The starting design is a 124-residue nanobody directed at an animal acylphosphatase. Structures and binding effects here are all computed, not measured, and may be mistaken.

Target sequence: MAAARRIGGGIAKELISVDFEVFGRVQGVFFRKYTKKKATELNLVGWVKNTDMNTVVGQVQGEKSNISTMKQWLKHTGSKRSHIDRCEFKNENKITSLTFASFDIVK

Starting design: QVQLQESGGGLVQTGGSLRLSCKASGRIDDDYLMAWSRQAPGKQREFVASIFLSSGNTYYSGSVKGRFTVSRDNAKETVYLQMNDLKPEDSAVYYCAAQRFLRPLSPRGVKSYWGRGTQVTVSS

Predicted structure:
């Protein structure tokens, strides 16, 4: 029986939680798909969802530098077919532990 | 519970102006995003403009940018849509909507409320 390995090495890392809302031509299934892909590549957890207001909202948590990279992607890149007009971030703060196990698309 | 009531719709000539109001009643606070959407006959409802009550930050669809202005009163009980340089394609039922993120944020913590709508008709 192997013990589960801990991730993150031995260095205390600052964990950040931030909420986001993306405005623009972000409808269609691919924006959420690429958000999940990017967050997963960056070892971030949370969720993403379409709203009735033609926006994409969610929450992302993880190591501070990876959060910064994710925020740049949400502001400027997005999926190939998207056009991002604006991205708002709210409730950005330090957290002591992750509250999600993965990054998931929510319908 | 939030209840929304739109007013200010009517008939206007091309190039004219109208100001819509959306009065919110019930529990509202600074965590709301207030928005205007519209639905023309035979078309899907589309986003027009929004404002965060806390910051006053606004966002506009491309079709109305530069012509429409969304704003709020000081008490944050009423949101306005100033519509200038109106065109026949702006004719629609205009809906006010409110979106709130409950704490702690989760997918189920995204709540939306809609008004009944007000008709705007722009004649040629």

Numbering runs sequentially along each chain, not by an antibody scheme. Residues belong to the binder unless marked as the target's.

The nanobody sits on the target's β-strands and adjoining loops. L33, A35, A97 and Q99 gather around target M53, while framework residues F47 and W114 meet target N54 and D52, respectively. In CDR2, F52 and Y59 rest on target F23. CDR3 stretches across the strands, with F101 against target E21 and V57, and L105 and P107 against target W47.

## Candidate 1: R108E

Problem: R108, in CDR3, has no lasting contact with the target. How should R108E rank against the starting design?

Solution: Above it in predicted binding. E108 makes no lasting contact either, but T58 gains a backbone hydrogen bond to target R86, and A35 leaves target M53. The charge reversal may act indirectly. This candidate becomes the working design.

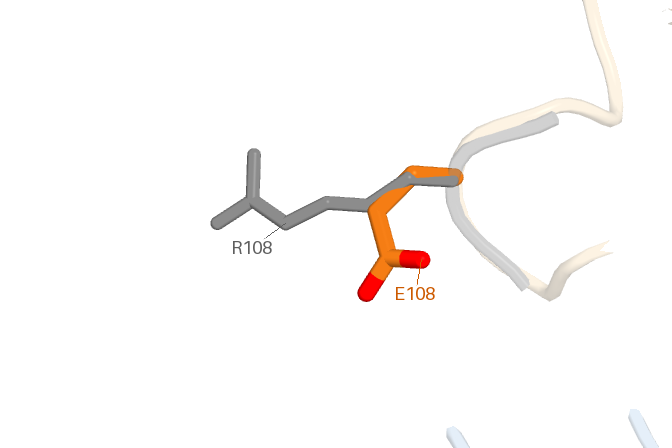
R108E, with the old side chain gray and the new one orange; target residues, blue in close-ups, are too distant to appear here. Only one of the repeated predictions is pictured each time, with dashes for its possible hydrogen bonds; the discussion ignores those that don't recur across predictions.

## Candidate 2: R103I

Problem: R103, in CDR3, also lacks a consistent target partner. Does R103I make a better binder than the working design?

Solution: No, it is predicted to be poorer. The candidate has no reliable placement, and the contacts do not explain the loss.

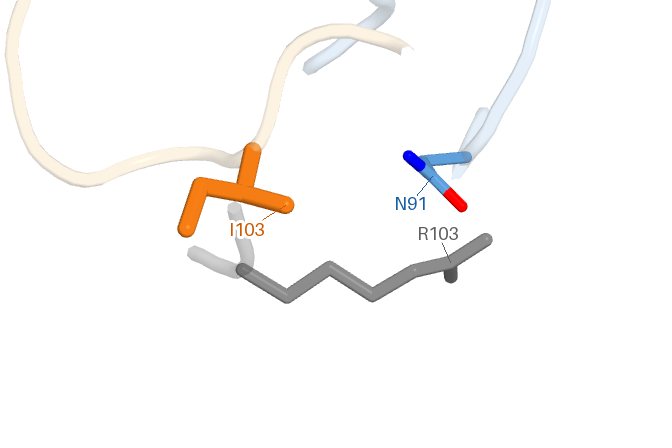
R103I near target N91, overlaid on the earlier pose.

## Candidate 3: Y59F

Problem: Y59, in CDR2, lies against target F23 and D85 and hydrogen-bonds to the latter. What is the likely effect of Y59F?

Solution: A predicted loss in binding. F59 touches target F23 and R86, and D31 gains a salt bridge with target K90. However, Q99 loses a hydrogen bond to target T51, and S112 leaves target D52. The missing hydroxyl, and its bond to target D85, probably matters.

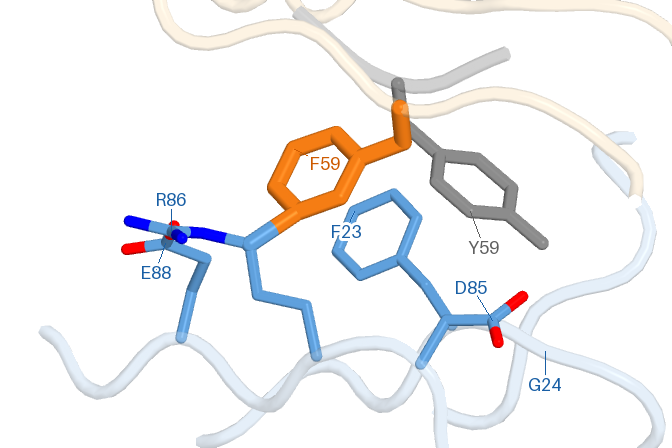
Y59F among target F23, D85, R86 and E88.

## Candidate 4: Y59S

Problem: Y59S puts serine in place of the same tyrosine beside target F23 and D85. Where should it rank?

Solution: Far below the working design in the prediction, with no dependable pose. Serine keeps a hydroxyl but is probably too short to reach target D85, and has no ring to offer target F23.

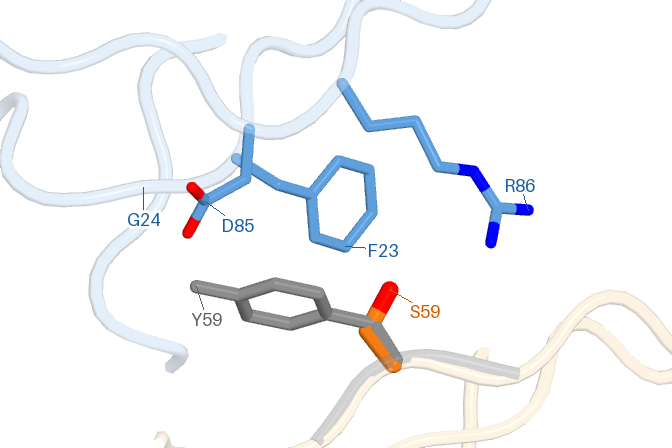
Y59S near target F23 and D85, overlaid on the earlier pose.

## Candidate 5: V110N

Problem: V110, in CDR3, grazes target W47, K49, T51 and V57. Is the V110N version a better binder?

Solution: No, it is expected to be far poorer, and its placement is uncertain. A polar amide may be costly in a sheltered spot that suits nonpolar valine.

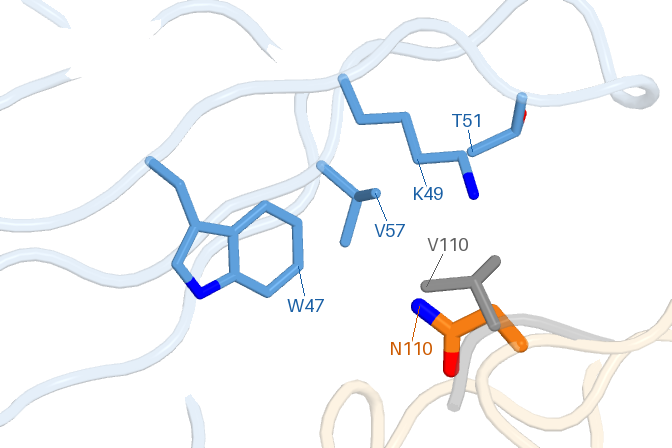
V110N near target W47, K49, T51 and V57, overlaid on the earlier pose.

## Candidate 6: S112A

Problem: S112, in CDR3, rests against target D52. What is S112A likely to do?

Solution: Weaken predicted binding. No trustworthy pose emerges, but alanine lacks the hydroxyl that plausibly suits the target's carboxylate.

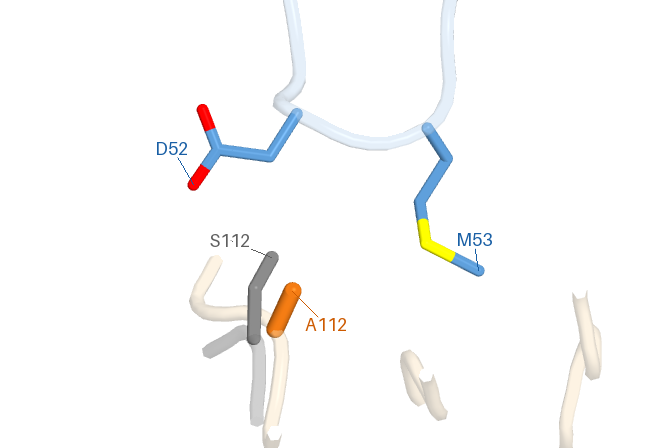
S112A beside target D52 and M53.

## Candidate 7: P107L

Problem: P107, in CDR3, sits against target W47 and V106 and makes a backbone hydrogen bond to target K49. How should P107L rank?

Solution: Far below the working design in computed binding, with its position unresolved. Leucine is also nonpolar, so proline's compact shape or its restraint on the backbone may be what counts.

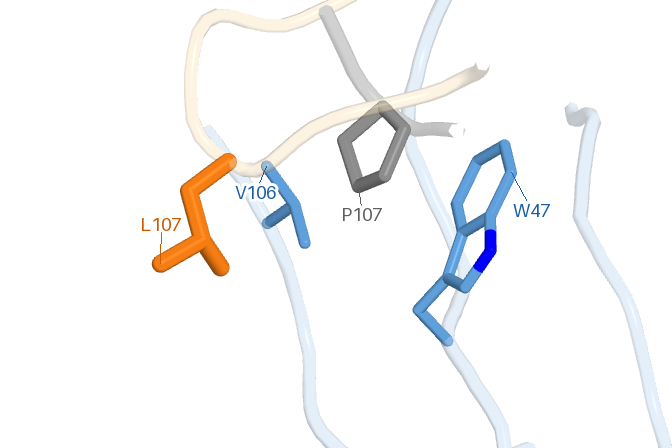
P107L near target W47 and V106, overlaid on the earlier pose.

## Candidate 8: L105Q

Problem: L105, in CDR3, contacts target D19 and W47. Does L105Q improve on the working design?

Solution: No, it is modelled as a poorer binder and cannot be placed with confidence. Polar glutamine probably suits the target's tryptophan ring less well than leucine does.

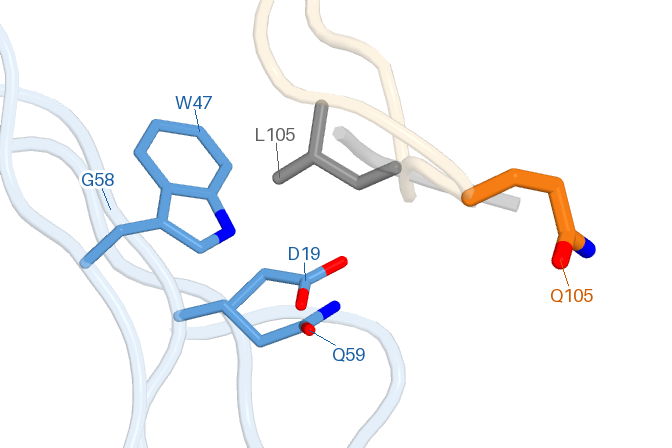
L105Q near target D19 and W47, overlaid on the earlier pose.

## Candidate 9: S50L

Problem: S50, in CDR2, only brushes target F23. What effect should S50L have?

Solution: A large predicted loss in binding, with no settled pose. Leucine may crowd the space around target F23 or displace neighbouring binder side chains.

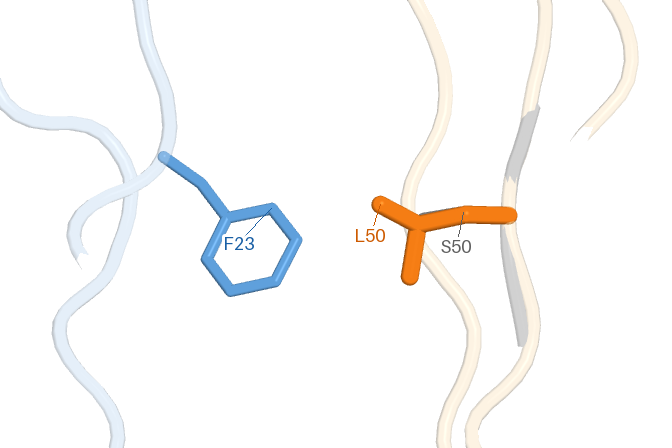
S50L near target F23, overlaid on the earlier pose.

## Candidate 10: S112N

Problem: S112N gives an amide to the position where serine meets target D52. Where should it rank?

Solution: About level with the working design in predicted binding. N112 still contacts target D52, and A35 returns to target M53. Since alanine fares worse, a small polar group seems useful here. The substitution is not carried forward.

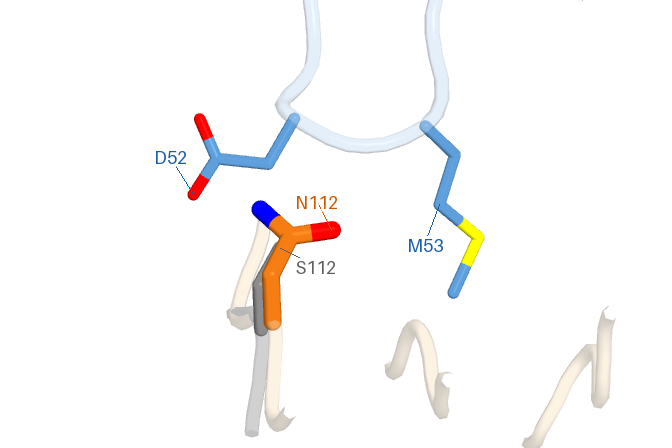
S112N beside target D52 and M53.

## Candidate 11: P107R

Problem: P107R replaces the proline against target W47 and V106 with arginine. Is this a better binder?

Solution: No, it is predicted to be far poorer, and its pose is unreliable. Both a charged and a nonpolar replacement fare badly, suggesting that the loop depends on proline's geometry.

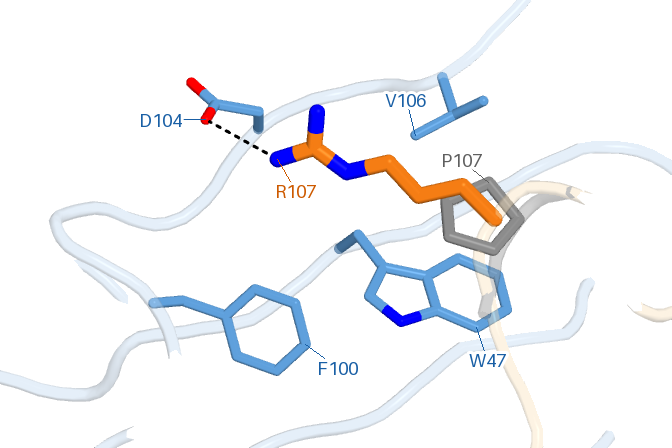
P107R with target W47, F100, D104 and V106.

## Candidate 12: L105G

Problem: L105G removes the side chain that meets target D19 and W47. What is the likely effect?

Solution: A large loss in computed binding, with no clear placement. Glycine may cost more than glutamine because it leaves nothing to cover target W47 and also loosens the loop.

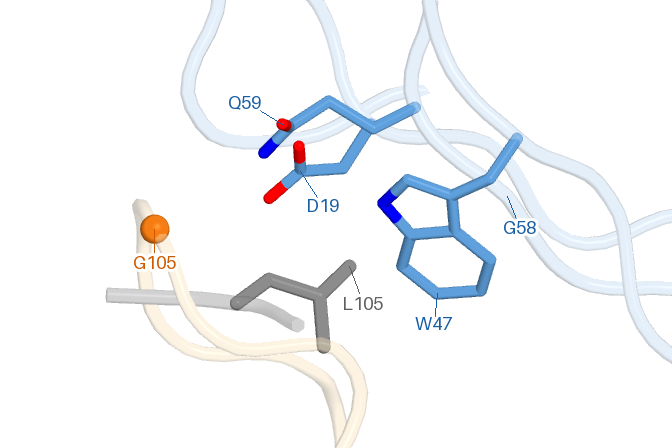
L105G near target D19 and W47, overlaid on the earlier pose.

## Candidate 13: S106W

Problem: S106, in CDR3, makes glancing contact with target W47. How should S106W rank?

Solution: Below the working design, by prediction. W106 only skims target W47 and F100, so the large ring apparently adds bulk without useful packing.

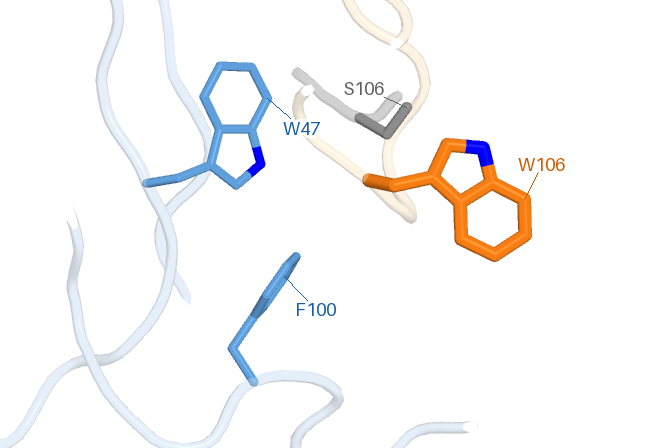
S106W beside target W47 and F100.

## Candidate 14: F52I

Problem: F52, in CDR2, lies against target F23 and E88. Does F52I make a better binder?

Solution: Yes, it is predicted to be better. I52 keeps the contact with target E88 but not with target F23. Elsewhere, A35 regains target M53, V110 settles against target V57, and S112 trades packing for a hydrogen bond with target D52. The smaller side chain may let the nanobody seat more closely. F52I joins R108E in the working design.

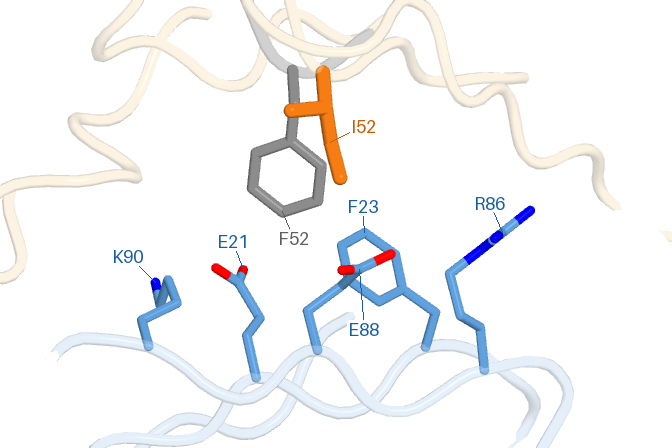
F52I among target E21, F23, R86, E88 and K90.

## Candidate 15: S106E

Problem: S106E puts an acid where serine brushes target W47. What is it likely to do to the updated working design?

Solution: Reduce predicted binding. E106 still only grazes target W47, so the contacts give no clear reason. Together with the tryptophan result, this suggests the position prefers a small residue.

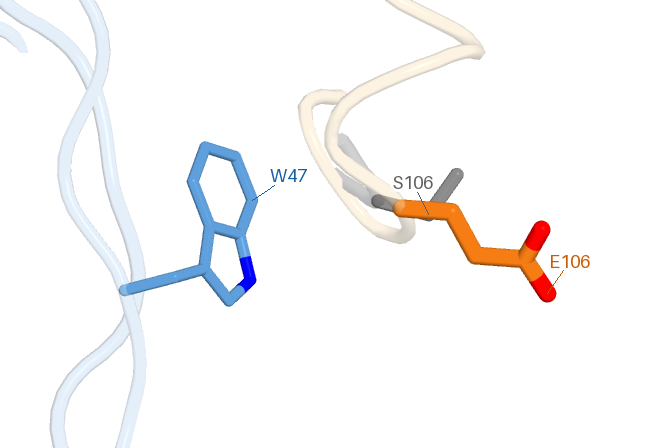
S106E beside target W47.

## Candidate 16: Q99R

Problem: Q99, in CDR3, hydrogen-bonds to target E21 and touches target T51 and M53. Where should Q99R rank?

Solution: Above the working design in predicted binding. R99 forms a salt bridge with target E21 and stays against target M53, though no longer target T51. W114 gains a hydrogen bond to target D52, while A97 leaves target M53. Pairing opposite charges is the likely benefit, and the substitution is kept.

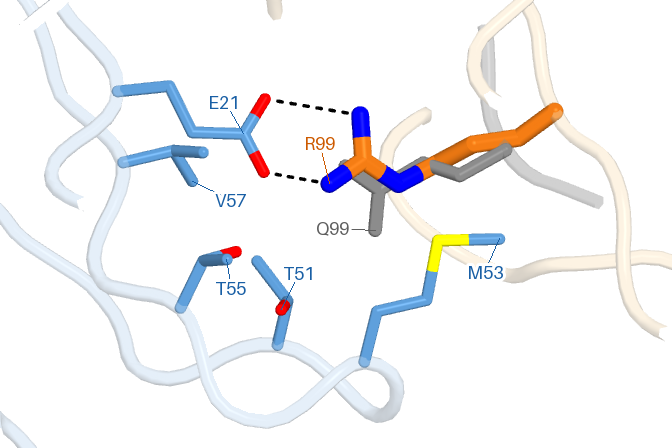
Q99R among target E21, T51 and M53.

## The resulting design

The best design combines R108E, F52I and Q99R. It is predicted to bind far better than the starting design, with moderate confidence in the modelled interface.

Final design: QVQLQESGGGLVQTGGSLRLSCKASGRIDDDYLMAWSRQAPGKQREFVASIILSSGNTYYSGSVKGRFTVSRDNAKETVYLQMNDLKPEDSAVYYCAARRFLRPLSPEGVKSYWGRGTQVTVSS

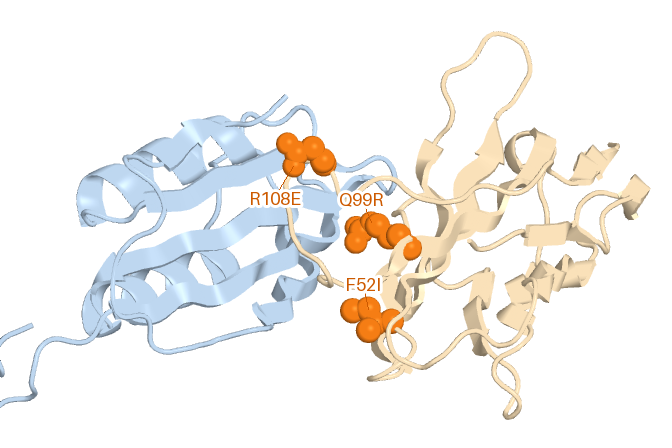
The whole final complex, with the target pale blue, the binder pale orange and the side chains that differ from the start as orange spheres.

## What this target wants

Around target W47, the predictions favor a nonpolar CDR3 surface: leucine at 105, proline at 107 and valine at 110. Around target F23, they favor tyrosine at 59, apparently for both ring and hydroxyl, and isoleucine over phenylalanine at 52. In the final model, I52 touches both target F23 and E88, while F101 and L102 make backbone hydrogen bonds to target K90 and N91, although no candidate tests those two positions.

The target's acidic residues appear to want complementary partners: arginine at 99 for target E21, and serine or asparagine at 112 for target D52. Away from steady contact, the predictions prefer glutamate to arginine at 108 and arginine to isoleucine at 103, so no simple charge rule applies.

The predictions argue against larger side chains at 50 and 106, polar amides at 105 and 110, trimming 59, 105 or 112, and replacing proline at 107. Even a position with only slight target contact may leave little freedom for substitution.